Biochemist: This site on the DUF2867 domain-containing protein from Verminephrobacter aporrectodeae mixes greasy helical surfaces with lysines and arginines. How does a helical minibinder cover the hydrocarbon while accommodating the charges?

The target is: MDQNPEKKPSMAYGALPDNSMIREEGRDFSYVDTCTVLINRQDIANWELVAGFFHSTPKWFDFLAKLRDRVVWFFRLKTASGDPKRILPPYLPGQQIGFFQVIKLSDRGVLLGQDDKHLDFRTSLMMMPHPTGTVLAVSTAVETKNLLGRVYFAIVGPIHRWMVPVLLKGMVRVIEERALPPDFYANTK

The starting binder is: MSEMERRIERFVRKLNELAEEIVEFALEETGDVEGAREMARQNSQGISAEAAEMRGAPEKVSEELMEEAEELFRIAYETFKEAHQ

Modelled complex:
């Protein structure tokens, strides 16, 4: 009879994977978290992770973009360029997509991030094999460089922590259902 | 308690209040009770960790730094409230 109020969760929090691209940078990030989910697909391309990340936004993503624009303007930080949802693959190292730079791409995934004078951040989207699909690990790493950076992350961190699970749920749907706009798939036909 | 220590505590209290409002908004948007609880736990842990530097050495927190921190908070709070409306 007993109804377990928590069904087997599709997501889990855990340690940064040993083979993470964040570890390959050899930096001592002051904050790291990882959230994983099982995607019921094998043979996922790294471009699908990038496109899925930017297309799986909740309505909160517009809020985060506006918040960052105001902070960037106020503190003279780097500005975003382009509409992330309109930038088609292939993606290249060094490419700016919104507030993220593509730092590294490989068969295992993608590393996104940005550095500025108050903090550096990384988001990795890493794929790990699974017998019935692919485990997607999204890791966030932050190195705060001064007290203002710590304050910024204390304010923005709660929003980022909320965003990651929501984005992951969206990414699962988009990737499993191939739900990106049709022109994203044109080169794969 | 010094004036800067009281200012820091007021600031940390405001951070926690904003984080709670964000969790409530996220719960309203998603309906994900489990996700909201985990977010709240992580937020509490994260704010405590980031605030520890200010609490542990308040004499190293300059007036100018605190003014910038409070201004950044004001910007974030106003942006969040606009997105709510």
């Amino acid at each position: 009879m007993d109804q377990n109020p928590e069904k087997k969760p599709s997501m889990a929090y855990g340690a940064l994977p040993d083979n993470s691209m964040i570890r390959e940078e050899g930096r001592d990030f002051s904050y790291v978290d990882t959230c994983t989910v099982l995607i019921n697909r094998q043979d996922i391309a790294n471009w699908e992770l990038v496109a899925g990340f930017f297309h799986s936004t909740p309505k909160w993503f517009d809020f985060l973009a506006k918040l960052r624009d105001r902070v960037v303007w106020f503190f003279r930080l780097k500005t975003a360029s382009g509409d992330p949802k309109r930038i088609l693959p292939p993606y290249l190292p060094g490419q700016q997509i919104g507030f993220f730079q593509v730092i590294k791409l490989s068969d295992r995934g993608v590393l996104l991030g940005q550095d500025d004078k108050h903090l550096d951040f990384r988001t990795s989207l890493m794929m790990m094999p699974h017998p019935t699909g692919t485990v997607l690990a999204v890791s966030t790493a932050v190195e705060t460089k001064n007290l203002l950076g710590r304050v910024y992350f204390a304010i923005v961190g709660p929003i980022h922590r909320w965003m990651v699970p929501v984005l992951l749920k969206g990414m699962v749907r988009v990737i499993e259902e191939r739900a990106l706009p049709p022109d994203f798939y044109a080169n794969t036909k | 308690m010094s004036e800067m220590e009281r200012r820091i505590e007021r600031f940390v209290r405001k951070l926690n209040e904003l984080a709670e409002e964000i969790v409530e908004f996220a719960l309203e948007e998603t309906g994900d009770v489990e996700g909201a609880r985990e977010m709240a736990r992580q937020n509490s842990q994260g704010i405590s960790a980031e605030a520890a530097e200010m609490r542990g050495a308040p004499e190293k927190v300059s007036e100018e730094l605190m003014e910038e921190a409070e201004e950044l908070f004001r910007i974030a709070y106003e942006t969040f409230k606009e997105a709510h409306q």

Structural biologist: We can compare each variant with the baseline, the best design so far, keeping only improvements. The structures and binding outcomes are all computed, with no measured affinities behind them.

Biochemist: Take Leu65Ile in the binder's third helix, where leucine touches target Leu147 and Leu148.

Structural biologist: Computed binding is about level, so leucine stays. Isoleucine keeps only Leu147, and a few contacts elsewhere disappear, apparently at little cost.

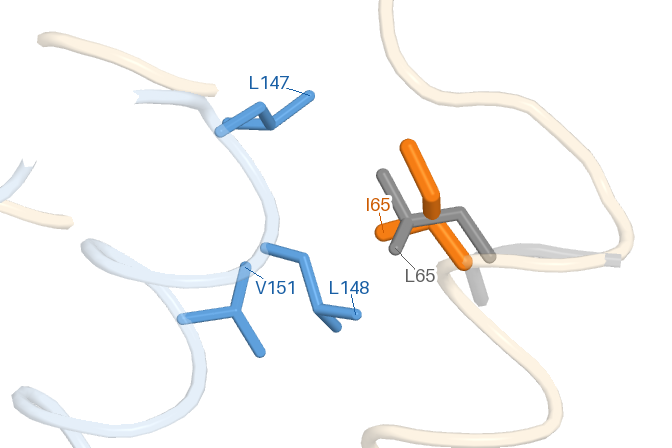
Leu65Ile near target Leu147, Leu148 and Val151, with the old side chain gray, the new one orange and target residues blue. Here and below, any dashes link polar atoms that lie close in one sampled model; the discussion ignores those that don't recur across predictions.

Biochemist: Along that helix, Leu72 sits against target Val71, Val151 and Tyr152. What about Leu72Ala?

Structural biologist: It is predicted to weaken binding greatly, and no reliable pose emerges. Alanine is probably too short to bridge those two target helices.

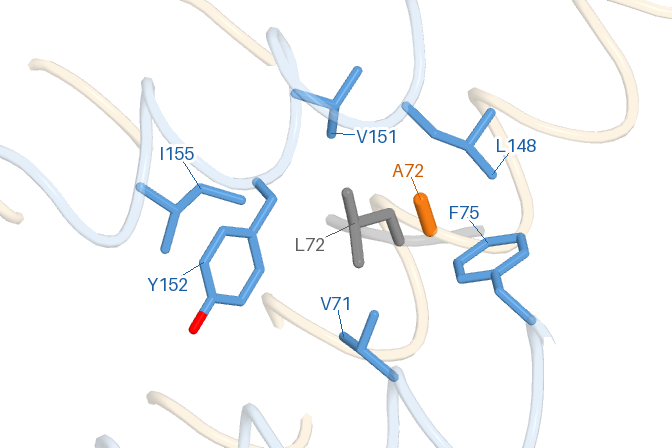
Leu72Ala amid target Val71, Val151 and Tyr152.

Biochemist: And Glu29Ile, in the first helix? The glutamate only grazes target Trp60 and Trp162.

Structural biologist: Computed binding goes down. The binder's placement becomes uncertain, so contacts cannot tell us why.

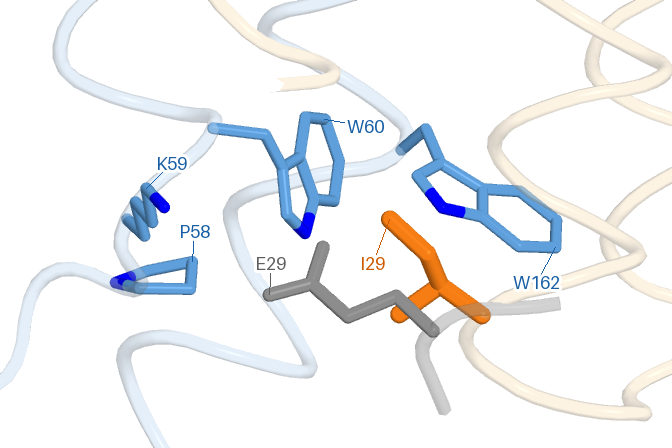
Glu29Ile near target Lys59, Trp60 and Trp162.

Biochemist: Glu29Met puts a flexible, unbranched chain by the same tryptophans. How does it fare?

Structural biologist: This too is expected to be a weaker binder, again without a dependable pose. Both hydrophobic shapes lose, suggesting that glutamate's polarity matters here.

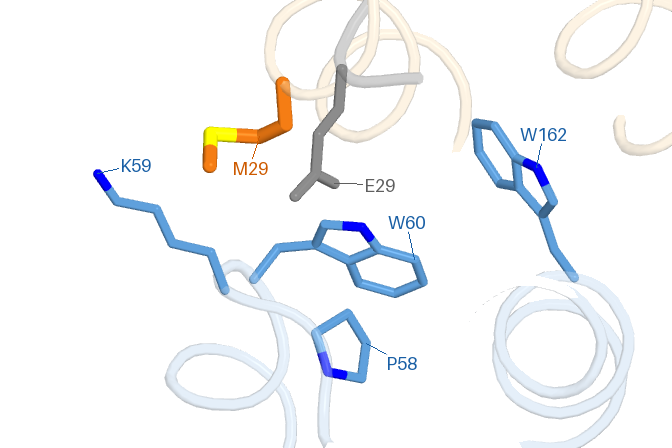
Glu29Met near target Lys59, Trp60 and Trp162.

Biochemist: A turn away, binder Ala26 touches target Trp162. What does Ala26Met do?

Structural biologist: Predicted binding hardly moves. Methionine reaches target Trp60 as well, but the cost of ordering its flexible chain may cancel the benefit.

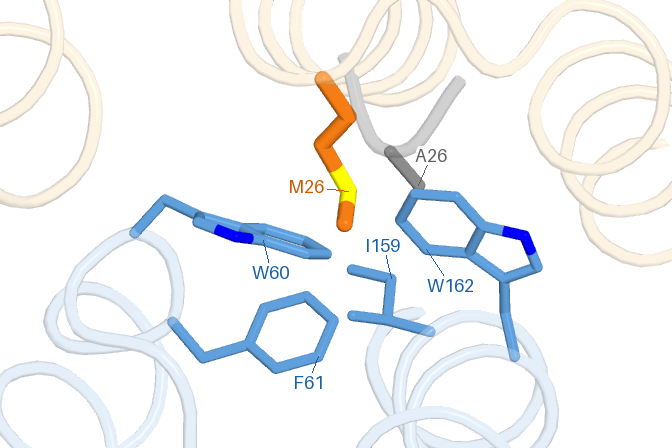
Ala26Met beside target Trp60, Ile159 and Trp162.

Biochemist: In the second helix, Ile47 has no consistent target partner. What about Ile47Met?

Structural biologist: That mutation is predicted to impair binding and leaves the pose unresolved. Isoleucine might support the binder's own fold, though the contacts offer no explanation.

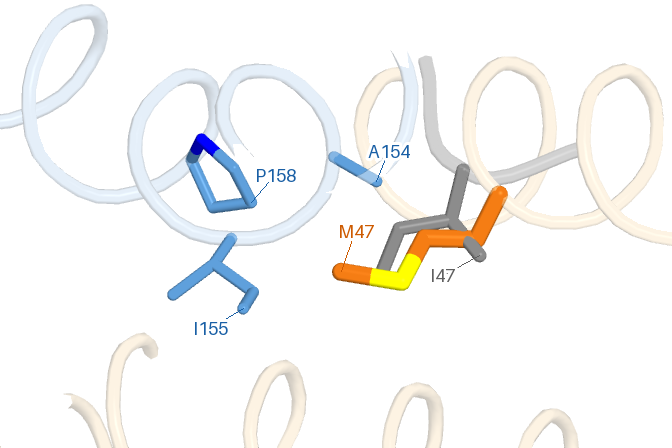
Ile47Met near target Ala154, Ile155 and Pro158.

Biochemist: Thr30, ending the first helix, leans on target Trp162. How does Thr30Tyr compare?

Structural biologist: Computed binding is essentially unchanged. Tyrosine keeps Trp162 and adds target Val166, while binder Ala76 meets target Ile155. Extra contacts apparently need not pay.

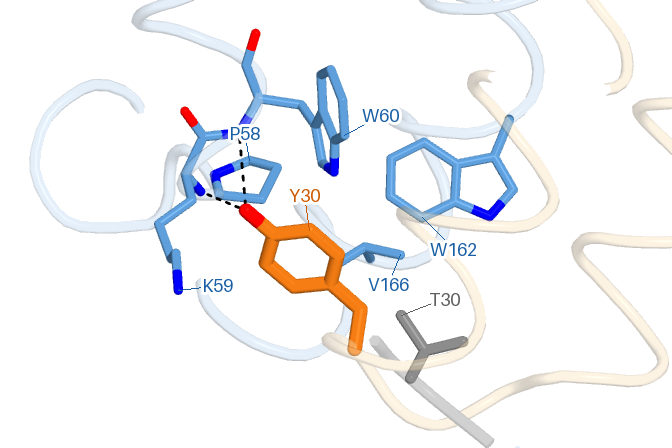
Thr30Tyr beside target Trp60, Trp162 and Val166.

Biochemist: Glu38Val removes a second-helix charge that has no steady contact with the target. What follows?

Structural biologist: It is predicted to leave binding much as it is. Valine finds no partner either, which may be why. The starting design remains the baseline.

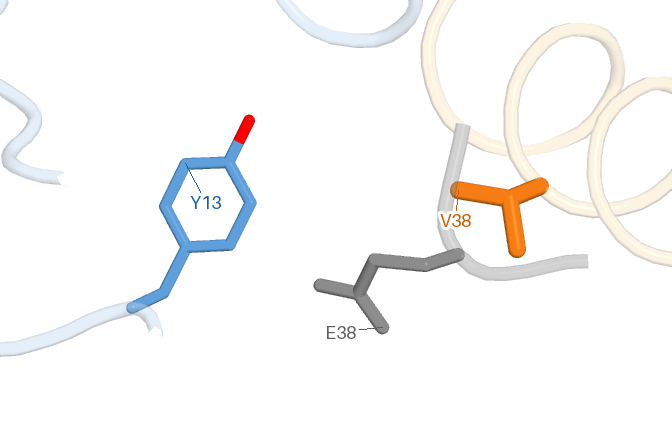
Glu38Val near target Tyr13.

Biochemist: Val61, in a binder loop, also lacks a regular partner. What about Val61Ile?

Structural biologist: This is predicted to strengthen binding, and Ile61 enters the baseline. It makes no lasting target contact in this variant, so the cause is unclear; the added carbon may help settle the loop.

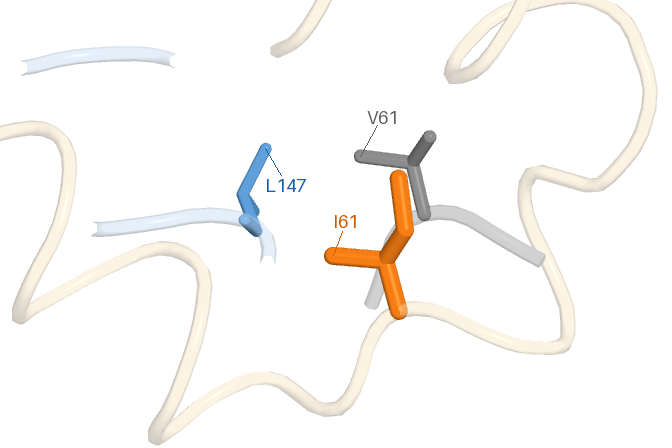
Val61Ile near target Leu147.

Biochemist: In that baseline, Asp32 in the other loop touches target Trp162. And Asp32Ala?

Structural biologist: Computed binding falls, so aspartate stays. Alanine loses the contact, and others rearrange: binder Val33 reaches target Met11 and Tyr13, while binder Met39 and Gln42 leave target Pro158. Perhaps aspartate helps the loop position the second helix.

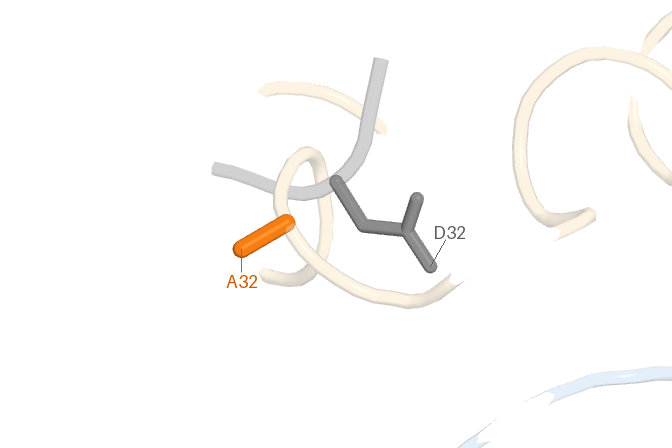
Asp32Ala, with the old binder overlaid on the new pose and no target residue close enough to draw.

Biochemist: Glu68Asp shortens a third-helix side chain lying against target Phe75 and Leu148. What happens?

Structural biologist: The variant is expected to be a weaker binder. Aspartate retains both partners and the charge, so neither explains the loss. Its shorter chain may fit less snugly.

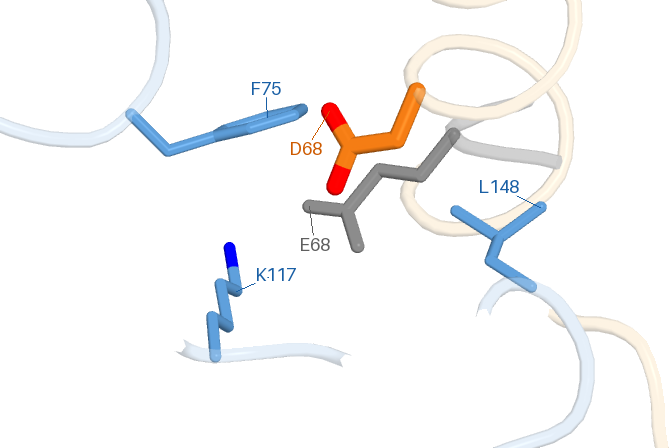
Glu68Asp beside target Phe75, Lys117 and Leu148.

Biochemist: Further along, binder Ile75 rests on target Arg70 and Phe74. What about Ile75Trp?

Structural biologist: It is predicted to weaken binding. Tryptophan keeps Arg70 but trades Phe74 for target Lys66 and Leu67, and the binder shifts. The ring is probably too bulky for the previous fit.

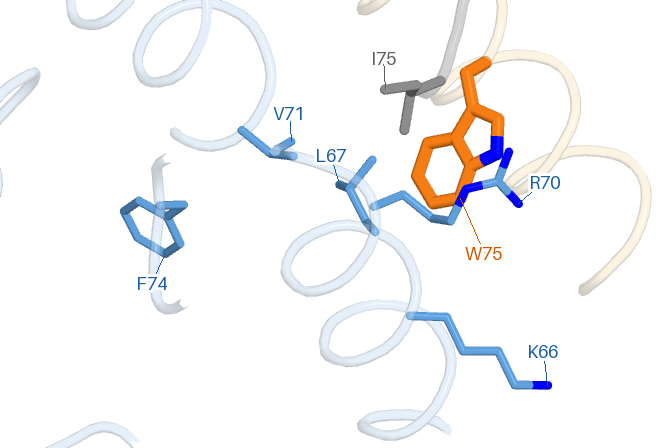
Ile75Trp among target Lys66, Leu67, Arg70 and Phe74.

Biochemist: Glu50, in the second helix, lies along target Arg150 and forms a salt bridge with it. What does Glu50Val do?

Structural biologist: Computed binding goes up sharply, and Val50 joins Ile61 in the baseline. Valine contacts target Arg150 and Val151, while binder Glu53 gains target Leu147. Covering this hydrocarbon, including arginine's stalk, is probably worth more than a salt bridge that competes with water.

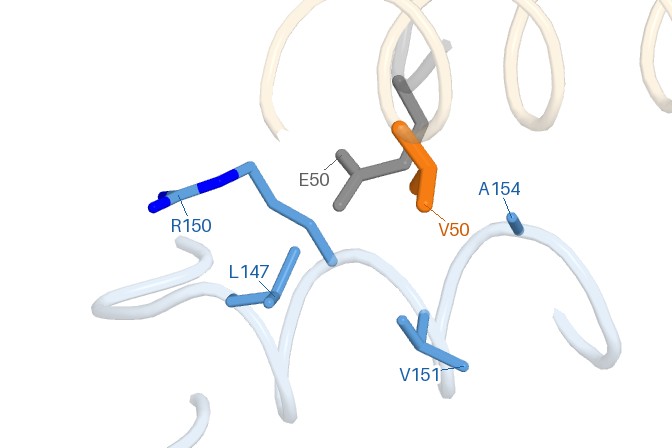
Glu50Val beside target Leu147, Arg150, Val151 and Ala154.

Biochemist: Binder Glu38 now forms a salt bridge with target Arg161. How does Glu38Tyr fare?

Structural biologist: Predicted binding holds about steady, so glutamate remains. Tyrosine meets target Tyr13 and Asp33, and the pose shifts, taking binder Ile22 from target Trp60 to Pro158 and Trp162. Gains and losses plausibly balance.

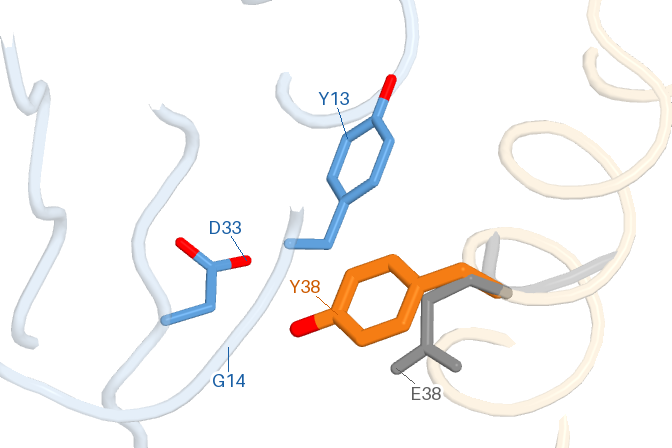
Glu38Tyr near target Tyr13 and Asp33, with the old binder overlaid on the new pose.

Biochemist: Gly35, early in the second helix, just brushes target Trp162. What about Gly35Tyr?

Structural biologist: The mutation is predicted to improve binding and is carried forward. Tyrosine nestles against target Met11 and Pro165 and hydrogen-bonds to the backbone of Arg161. The pose shifts, with first-helix contacts changing much as they do for Glu38Tyr, so the benefit more likely comes from Tyr35's own contacts.

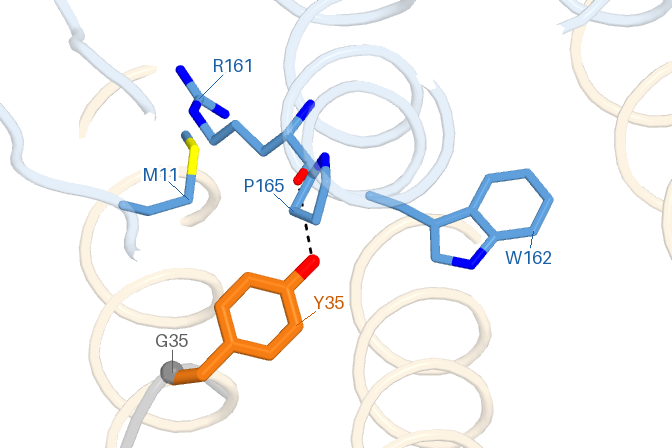
Gly35Tyr among target Met11, Arg161, Trp162 and Pro165, with the old binder overlaid on the new pose.

Biochemist: And Tyr35Gln, exchanging the ring that touches target Met11, Pro165 and Arg161 for an amide?

Structural biologist: Computed binding goes down, so tyrosine stays. Glutamine instead touches and hydrogen-bonds to target Trp162, and the binder moves again. That suggests a hydrogen bond cannot replace the ring's reach and packing.

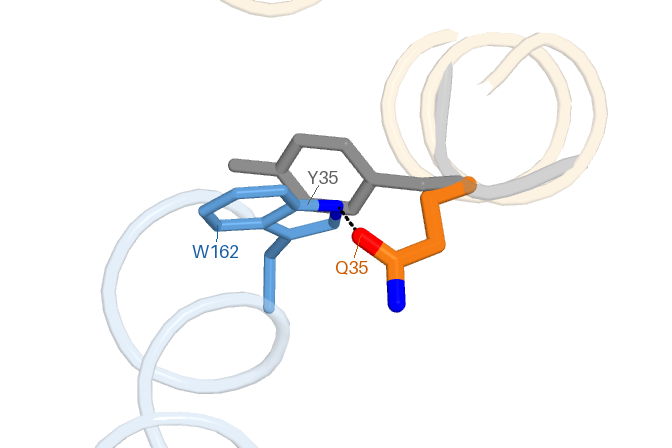
Tyr35Gln beside target Trp162, with the old binder overlaid on the new pose.

Biochemist: In the baseline's third helix, Thr79 touches target Phe63. What does the similarly sized Thr79Val do?

Structural biologist: It is predicted to impair binding. Valine keeps Phe63 and adds target Leu64, but binder Ala76 loses Phe63 and binder Ile22 loses target Ile159. Those losses, or the missing hydroxyl, may outweigh the gains.

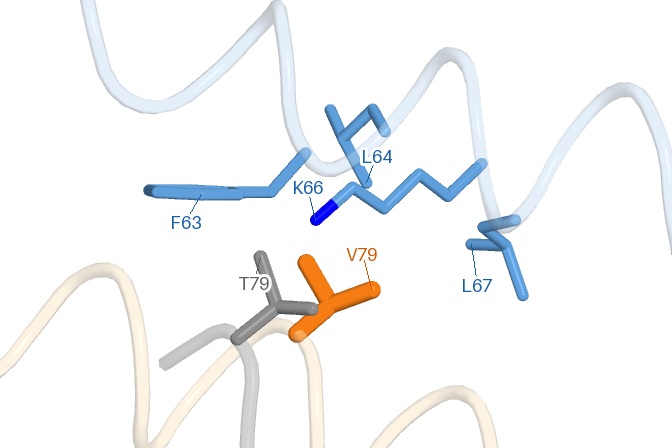
Thr79Val near target Phe63, Leu64, Lys66 and Leu67.

Biochemist: Which design ranks highest overall?

Structural biologist: The one combining Val61Ile, Glu50Val and Gly35Tyr, which is expected to be a far stronger binder than the start.

Its sequence is: MSEMERRIERFVRKLNELAEEIVEFALEETGDVEYAREMARQNSQGISAVAAEMRGAPEKISEELMEEAEELFRIAYETFKEAHQ

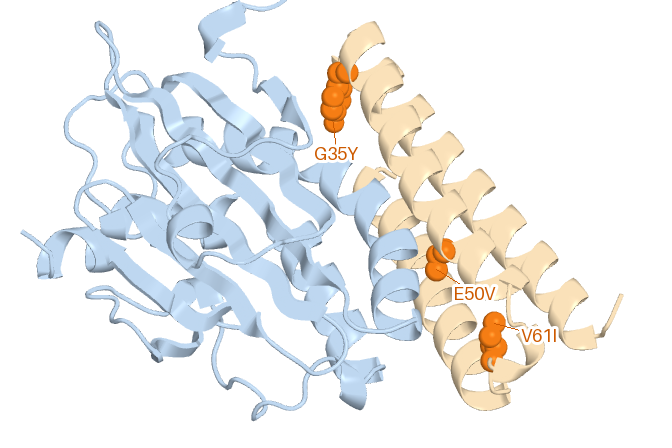
The whole final complex, with the target pale blue, the binder pale orange and side chains that differ from the start as orange spheres.

Biochemist: So what does this target want from a binder?

Structural biologist: The predictions favor compact hydrophobic cover of target Leu147, Arg150, Val151 and Ala154. Valine at binder position 50 brings the largest gain, and isoleucine suits position 61, which touches Leu147 in the confidently modelled final complex. At position 35 they favor tyrosine, combining ring packing with a hydrogen bond to the target backbone. Between those patches, binder Leu15 covers target Ile155, and binder Ile22 and Met39 lie against target Trp162.

They also favor keeping certain polar residues: Glu29, which ends up hydrogen-bonded to target Trp162, Asp32, which pairs with target Lys8, and Glu68 and Thr79. Binder Ile47 and Leu72 are worth retaining too, although neither has a steady target contact in the final pose. The predictions argue against cutting position 72 down to alanine, crowding position 75 with tryptophan, or assuming that more hydrophobic surface helps everywhere.